Interviewer: The target is the putative peroxiredoxin ycf42 from Mucorineae.

Target sequence: MSILLTESAFDDSVNRKRRRMGETEECAKKPVLSRDNTPVSFMFNPASQVRPNMVAPDFNCAAIIQHEIGRFQLSSLFSTYKAVILFFYEGDFTPISCKDLSLIYHNFERFQSLGAIPVAISTDTEMVHKAFVDQSSLGFNPPFPLVSDTTRSVSRHFNVINSETGMAQRAAFVIDNTRQIRFSFVLEDNRLSHSMDTICTIVSSKITAVQ

Starting minibinder: EPPNSVTEDEDGIITVRLLFNLYLPSKGKFLEVIITVTGKYDVDGDDEEEREEALDKAYEKVDKKRRKVILKLSDDD

Co-folded model of the target and the binder:
């Protein structure tokens, strides 16, 4: 098991760190020392899509809210929730998107108990979202918004546009009530089911503490 | 940037590599964190269920380690 940490640039004061925590060969015969020996290193990558000042812009988009077309405003949620979990997905009607949205649905009560609300966003129009919900493609009515980023302006700010398809990559961002992004990851080859505990850990941790 | 990846060698060693980003407020920094874990299954059996089980266990390992790293970095912040 290996861990590699890479720091993104934050202004001109970024320092590269390296930490090693590794279990060599998993030591099937010889026990590893008294601690997990997984190598951990901090890599500084100035070409990273992560920015030091990652403040989520407020945005207002068409959306499906409780199975009706309406308007979604990010900032409106922070009077009620300490955090928003923004889930980008590639588009309606695909098996992987249906699976991702179903996982969000099954964890919805868990997120709310932690003071967070999930919000799903793709580049589909609100009419595509409406057809998606009306055709029962999910098998449930989403209790969370399906946001339409038809202009790609939100997805571009979060740097999740796939330049070859023009669609959003599968990604998640935990945004606190100051609109500071606290955590993000891309789900390309990951199973979203194995990320829900991590997202909940982030929301409940000091990283997302109410100020 | 190193993408997430899942690779497998001829000995049935599955390597899962996951990247995430974490903001540490006291340092004013984002960290790119990459976690790599391995799993193994018996390739001689050619059993897809055994391979999928090994992959699922590898994802479980990475998630547990990821949560430990997040909590440690949060406490050190």
């Amino acid at each position: 098991m290996s861990i590699l940490l890479t720091e993104s640039a934050f202004d001109d004061s970024v320092n590269r760190k390296r930490r090693r925590m590794g279990e060599t060969e998993e030591c099937a015969k010889k026990p590893v020392l008294s601690r997990d020996n997984t190598p951990v290193s901090f890599m500084f990558n100035p070409a990273s899509q992560v920015r030091p000042n990652m403040v989520a812009p407020d945005f207002n988009c068409a959306a499906i809210i409780q199975h009706e077309i309406g308007r979604f405003q990010l900032s409106s949620l922070f009077s009620t929730y300490k955090a928003v979990i923004l889930f980008f997905y590639e588009g309606d009607f695909t098996p992987i998107s249906c699976k991702d949205l179903s996982l969000i649905y099954h964890n919805f009560e868990r997120f709310q108990s932690l003071g967070a609300i999930p919000v799903a966003i793709s580049t589909d129009t609100e009419m595509v979202h409406k057809a998606f919900v009306d055709q029962s493609s999910l098998g449930f009515n989403p209790p969370f918004p399906l946001v339409s980023d038809t202009t790609r302006s939100v997805s571009r700010h979060f740097n999740v546009i796939n330049s070859e398809t023009g669609m959003a990559q599968r990604a998640a961002f935990v945004i606190d009530n100051t609109r500071q992004i606290r955590f993000s990851f891309v789900l390309e080859d990951n199973r979203l089911s194995h990320s829900m505990d991590t997202i909940c850990t982030i929301v409940s941790s000091k990283i997302t503490a109410v100020q | 940037e190193p993408p997430n990846s899942v690779t497998e060698d001829e000995d049935g060693i599955i390597t899962v590599r996951l990247l995430f980003n974490l903001y540490l407020p006291s340092k004013g920094k984002f960290l790119e964190v990459i976690i790599t874990v391995t799993g193994k299954y018996d390739v001689d059996g050619d059993d897809e269920e055994e391979r999928e089980e090994a992959l699922d266990k590898a994802y479980e390992k990475v998630d547990k380690k990821r949560r430990k790293v997040i909590l440690k970095l949060s406490d050190d912040d």

Designer: All structures and changes in binding here are computed, not measured.

Interviewer: Take E1L+T36E+R67E. What do those binder residues touch?

Designer: Glu1 and Thr36 have no lasting contact, while helical Arg67 rests against target Asp197, Thr198 and Thr201. The modelled interface deteriorates sharply. The binder shifts, and its Glu36 hydrogen-bonds to target Ser2, but Glu67 only grazes Thr201. Placing an acid near target Asp197 may be costly.

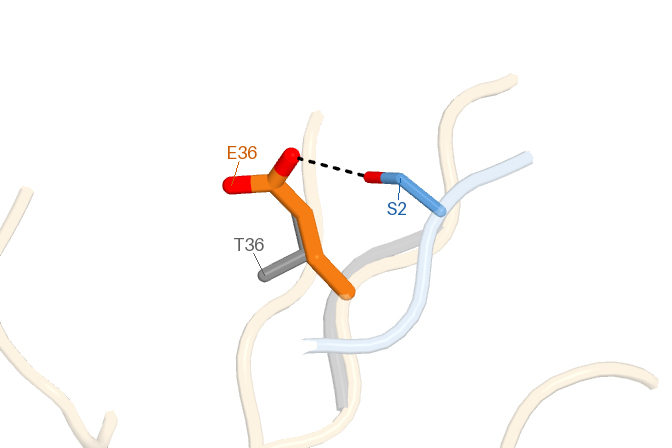
T36E beside target Ser2, with the old side chain gray, the new one orange and target residues blue. These views use one predicted model apiece and draw its polar contacts as dashes; the discussion ignores those that don't recur across predictions.

Interviewer: What about L18Y+K27R?

Designer: Binder Leu18, on the second strand, leans on target Asn190, and loop residue Lys27 has no steady partner. This variant is predicted to bind worse. Neither new residue holds a contact, so the bulky tyrosine may fit poorly. The starting design remains the template.

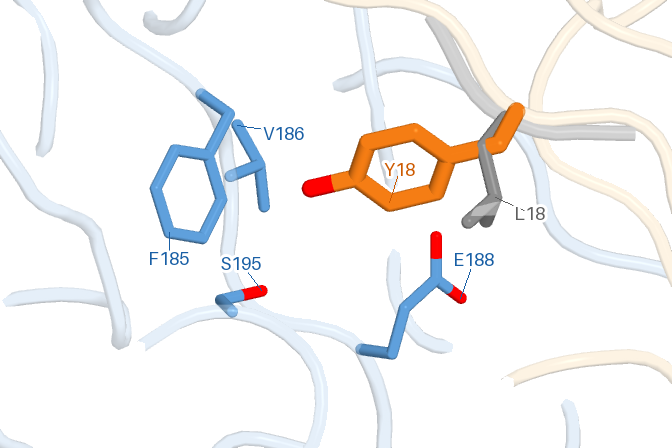
L18Y with target Phe185, Val186, Glu188 and Ser195.

Interviewer: And R17I+K29R+D56K?

Designer: Binder Arg17 brushes target Leu4, Lys29 is free, and Asp56 forms a salt bridge with target Arg191 and a hydrogen bond to His194. The edits are predicted to weaken binding greatly, leaving no reliable placement. A lysine facing Arg191 could turn attraction into repulsion.

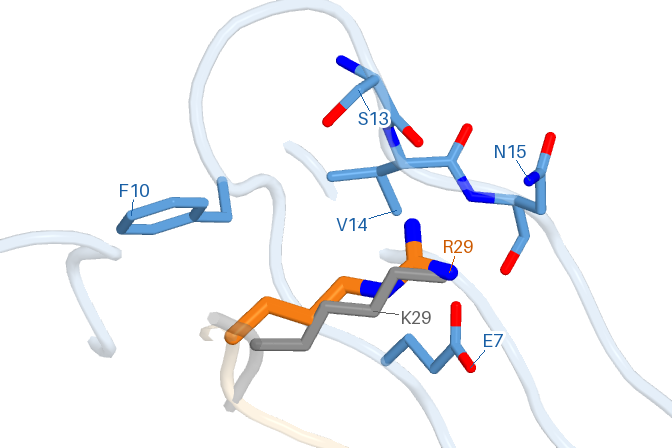
K29R with target Glu7, Phe10, Ser13, Val14 and Asn15.

Interviewer: How does R17F+E32A+D75E fare?

Designer: Binder Arg17 and Glu32 only skim the target, Glu32 around Thr6, while Asp75 pairs with target Lys206. Predicted binding is far worse, and the docking becomes uncertain. Those modest contacts don't explain so large a loss.

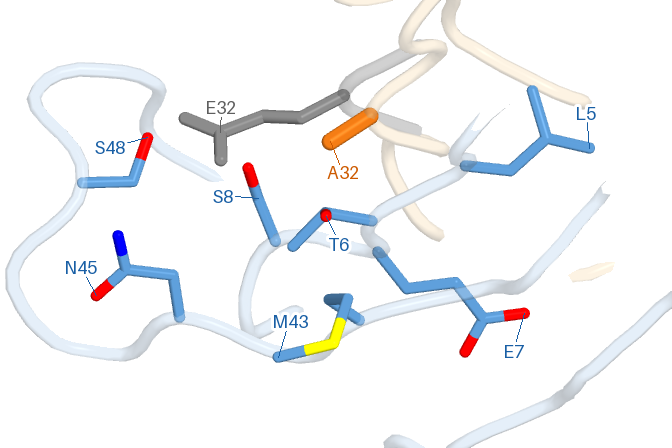
E32A with target Leu5 to Ser8, Met43, Asn45 and Ser48.

Interviewer: What does F20V+Y23E+S74Q change?

Designer: Binder Phe20 lies against target Phe183, and Ser74 against Ile207. Tyr23 covers target Gln180 and Arg182, also pairing with the Arg182 backbone. The modelled interface deteriorates badly. Binder Glu23 gains a salt bridge to Arg182 and Gln74 bonds to target Ser205, but backbone pairing disappears at binder positions 21 and 23. The new polar contacts probably cannot replace that strand pairing and the aromatic bulk.

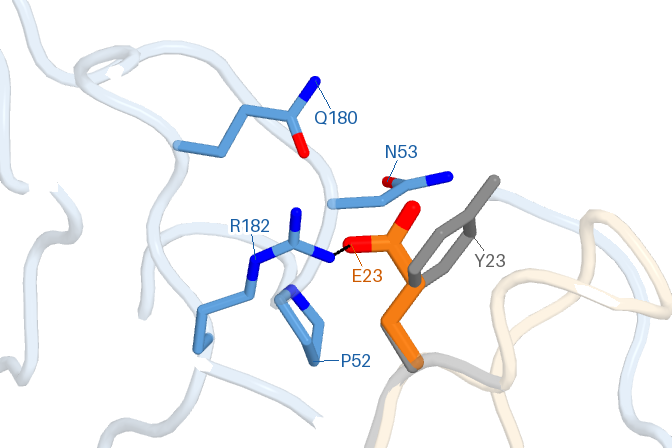
Y23E with target Pro52, Asn53, Gln180 and Arg182.

Interviewer: And Y23K+I34L+D56A?

Designer: Binder Tyr23 sits on target Arg182, Ile34 touches Leu4, and Asp56 holds Arg191 and His194. This is predicted to impair binding severely, with no trustworthy arrangement emerging. Lysine would bring like charge to Arg182, and alanine cannot form a salt bridge, so either could contribute.

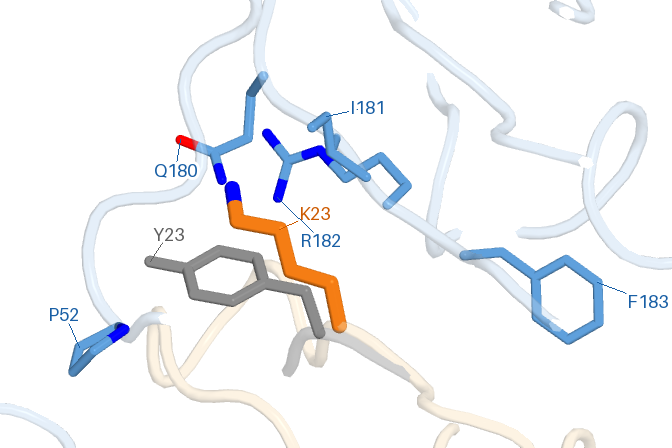
Y23K with target Pro52 and Gln180 to Phe183.

Interviewer: What happens with L31F+E52D+D76N?

Designer: Binder Leu31 meets target Phe42, Glu52 pairs with Arg191, and Asp76 has no regular contact. Predicted binding is about the same, so the template stays. Binder Phe31 finds target Leu5, while the shorter Asp52 hardly reaches Arg191. That salt bridge may be dispensable while binder Asp56 supplies another.

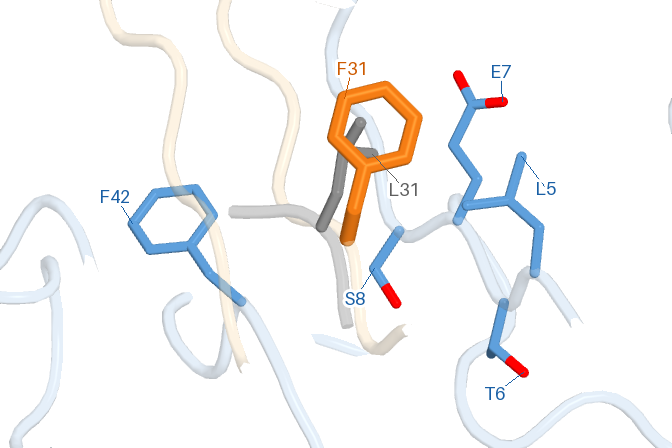
L31F with target Leu5 to Ser8 and Phe42.

Interviewer: What about E1L+L18R?

Designer: Binder Glu1 is unengaged, and Leu18 touches target Asn190. The modelled interface is neither clearly better nor worse. Binder Arg18 forms a salt bridge with target Asp189, but Asn4 loses its bond to the target's Val186 backbone. Positive charge seems tolerated here without being enough for a gain.

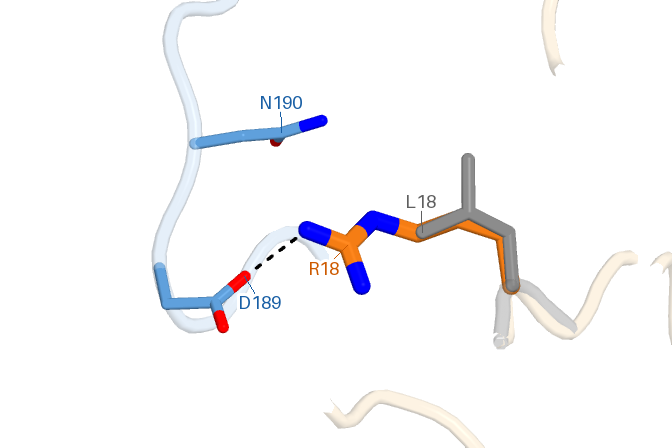
L18R with target Asp189 and Asn190.

Interviewer: And R66K+R67G?

Designer: Binder Arg66 hydrogen-bonds to target Thr198 and the His194 backbone, while Arg67 lies along Asp197, Thr198 and Thr201. The pair is predicted to bind far worse, and its position is unresolved. Glycine removes a contacting side chain and tends to destabilize helices, though the lysine may share responsibility.

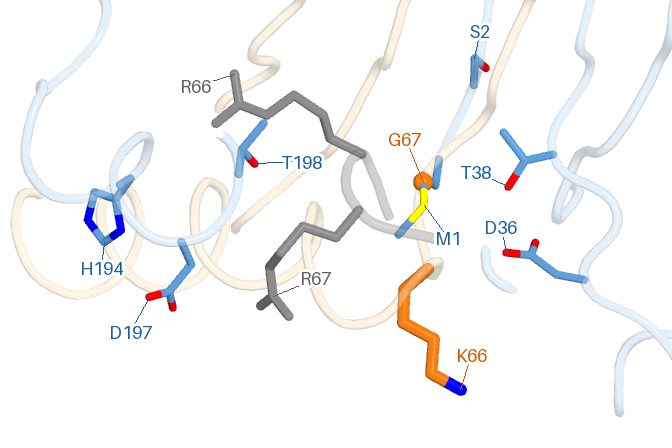
R66K+R67G with target residues including His194, Asp197 and Thr198.

Interviewer: How about E1L+E32D+L73A?

Designer: Binder Glu1 has no partner, Glu32 lightly touches the target around Thr6, and Leu73 grazes Phe42. Predicted binding hardly changes, and the starting design is still the template. Binder Asp32 gains a salt bridge to target Arg51, while Leu22 and Ser74 leave target Ile207. These effects may cancel.

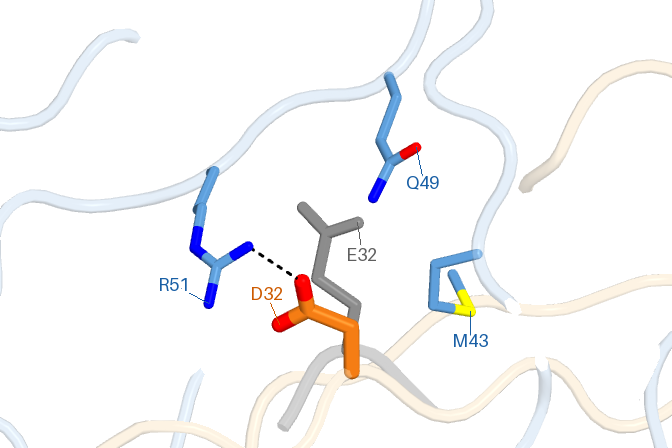
E32D with target Met43, Gln49 and Arg51.

Interviewer: What does L55I+R66I+S74D do?

Designer: All lie on the binder helix: Leu55 against target Arg191, Arg66 bonded to His194 and Thr198, and Ser74 against Ile207. The combination is predicted to weaken binding considerably. Binder Asp74 bonds to the backbone of target Lys206 and Ile207, but Ile55 loses contact and Ile66 keeps only packing against Thr198. Beta-branched isoleucines may suit this helix poorly.

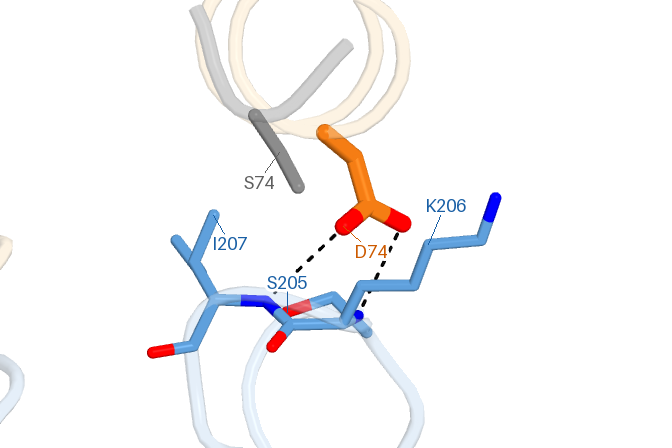
S74D with target Ser205, Lys206 and Ile207.

Interviewer: And L18K+T36E+G39L?

Designer: Binder Leu18 touches target Asn190, while Thr36 and Gly39, on the third strand, have no lasting contacts. The modelled interface improves greatly, and this becomes the template. Binder Lys18 forms a salt bridge with target Asp189. Glu36 pairs through its backbone with target Leu5 and Glu7, Leu31 meets Met1 and Ile3, and Leu39 has no steady partner.

Interviewer: Which edit is responsible?

Designer: None is isolated. Strand pairing with the target's N-terminus is a plausible reason, but it uses backbone atoms, and T36E also appears alongside R67E in a variant predicted to bind far worse.

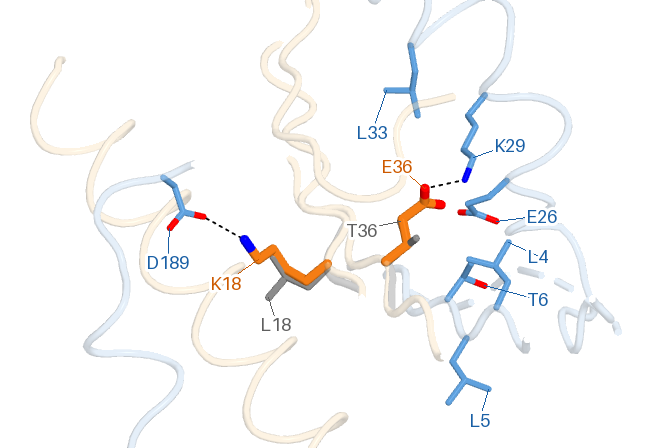
T36E and L18K with target residues including Leu5, Thr6 and Asp189.

Interviewer: From that template, what about D9S+Y59R?

Designer: Binder Asp9 is out of contact. Tyr59 hydrogen-bonds to target Asp189 and nestles against Arg191 and His194. Predicted binding is much worse, without a dependable docking. Swapping the ring for a positive charge beside target Arg191 is the likelier cause.

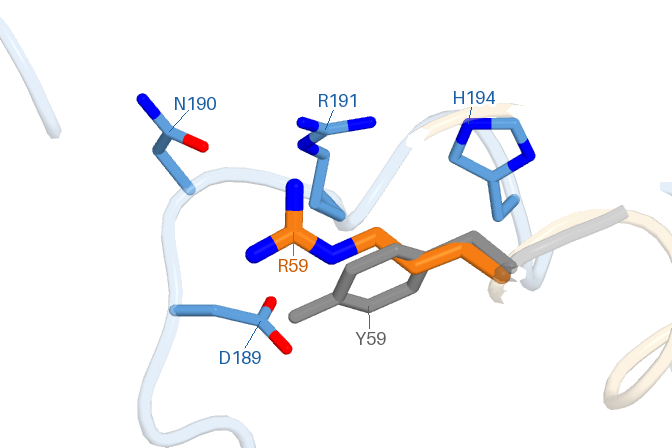
Y59R with target Asp189, Asn190, Arg191 and His194.

Interviewer: And F20L+D63E?

Designer: Binder Phe20 contacts target Phe183. Asp63 touches target His194 and bonds to Thr198, but sits near the like-charged Asp197. The modelled interface deteriorates markedly. Binder Glu63 keeps the Thr198 bond and reaches Ser195, and Leu20 still touches Phe183, but Arg66 loses its bonds to target His194 and Ser195. Losing the ring may matter, or Glu63 may disturb Arg66.

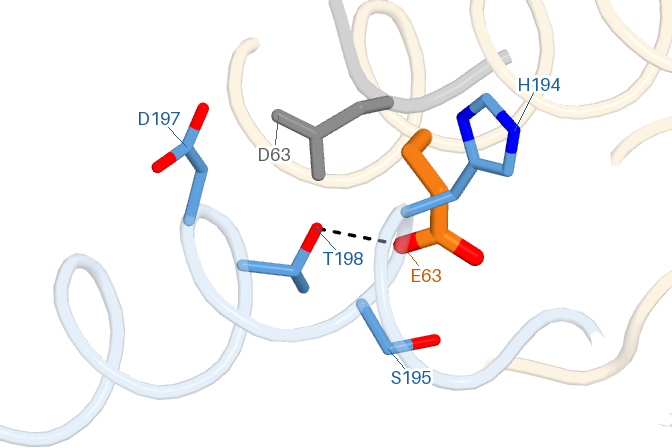
D63E with target His194, Ser195, Asp197 and Thr198.

Interviewer: What happens with D63E+R66M?

Designer: Binder Asp63 again starts near target Asp197, and Arg66 bonds to His194, Ser195 and Thr198. This pair is predicted to strengthen binding and becomes the template. Binder Glu63 bonds to target Ser195 and Thr198, away from Asp197, while Met66 settles against Phe183 and Thr198. Binder Phe20 adds target Phe185, and Lys18 trades its salt bridge for a bond to Ser195.

Glutamate may take over the polar role while flexible methionine extends the hydrophobic patch. Given the result with F20L, the benefit of D63E probably depends on its neighbours.

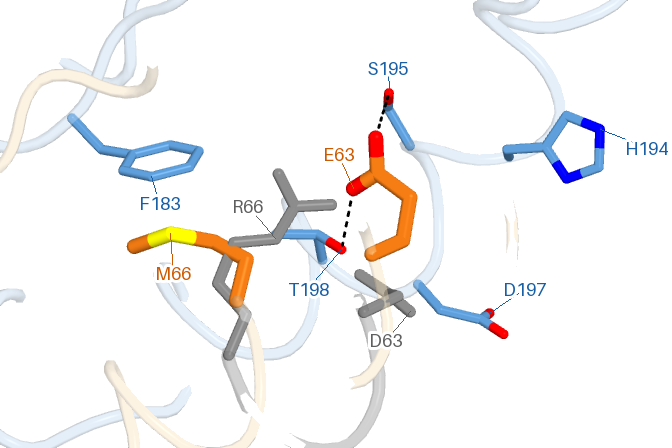
D63E+R66M with target Phe183, His194, Ser195, Asp197 and Thr198.

Interviewer: And F20A+L24Y?

Designer: Binder Phe20 now spans target Phe183 and Phe185, and Leu24 just brushes Ile207. The variant is predicted to bind worse. Ala20 retains only Phe183, Tyr24 finds no stable partner, and binder Leu22 and Pro25 leave Ile207. Every variant that shrinks Phe20 loses ground, suggesting the ring matters, though each carries other edits.

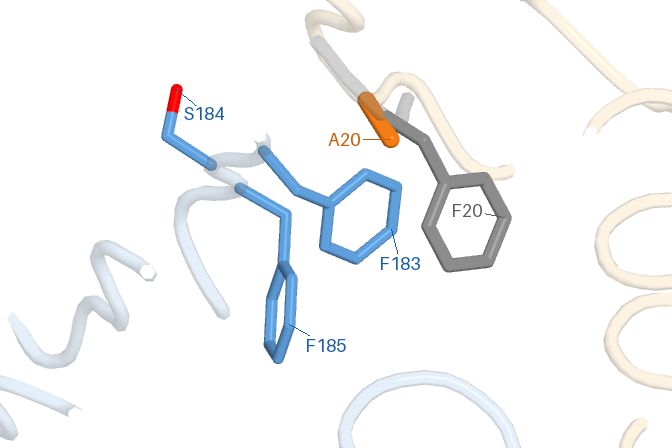
F20A with target Phe183, Ser184 and Phe185.

Interviewer: Which design comes out best overall?

Designer: The one carrying L18K+T36E+G39L+D63E+R66M. It is predicted to bind far better than the start, and its interface is modelled with confidence.

Final sequence: EPPNSVTEDEDGIITVRKLFNLYLPSKGKFLEVIIEVTLKYDVDGDDEEEREEALDKAYEKVEKKMRKVILKLSDDD

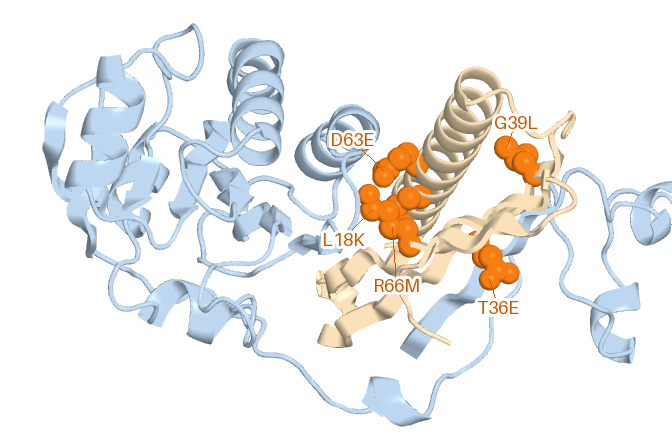
The whole final complex, with the target pale blue, the binder pale orange and side chains that differ from the start as orange spheres.

Interviewer: What does this target want from a binder?

Designer: The predictions favor backbone pairing along two target strands. Binder Asn21 and Tyr23 pair with target Ser184 and Arg182, while binder positions 32, 34, 36 and 38 run along target Met1 to Ala9. They also favor hydrophobic cover for target Phe183, from binder Phe20, Met66 and Ile70, and aromatic rings at binder positions 23 and 59, against target Arg182 and the Arg191 and His194 patch.

Among polar binder residues, they favor an acid at 56 facing target Arg191, glutamate at 63 alongside Met66 to reach target Ser195 and Thr198, and arginine at 67 near target Asp197. Lysine suits position 18, though its partner varies.

Since the edits come in groups, the cautions are inferences. The predictions argue against shrinking binder Phe20, replacing Tyr23 or Tyr59 with charged residues, removing the acid at 56, or putting an acid or glycine at 67. A new salt bridge is no guarantee of better predicted binding, especially if strand pairing is lost.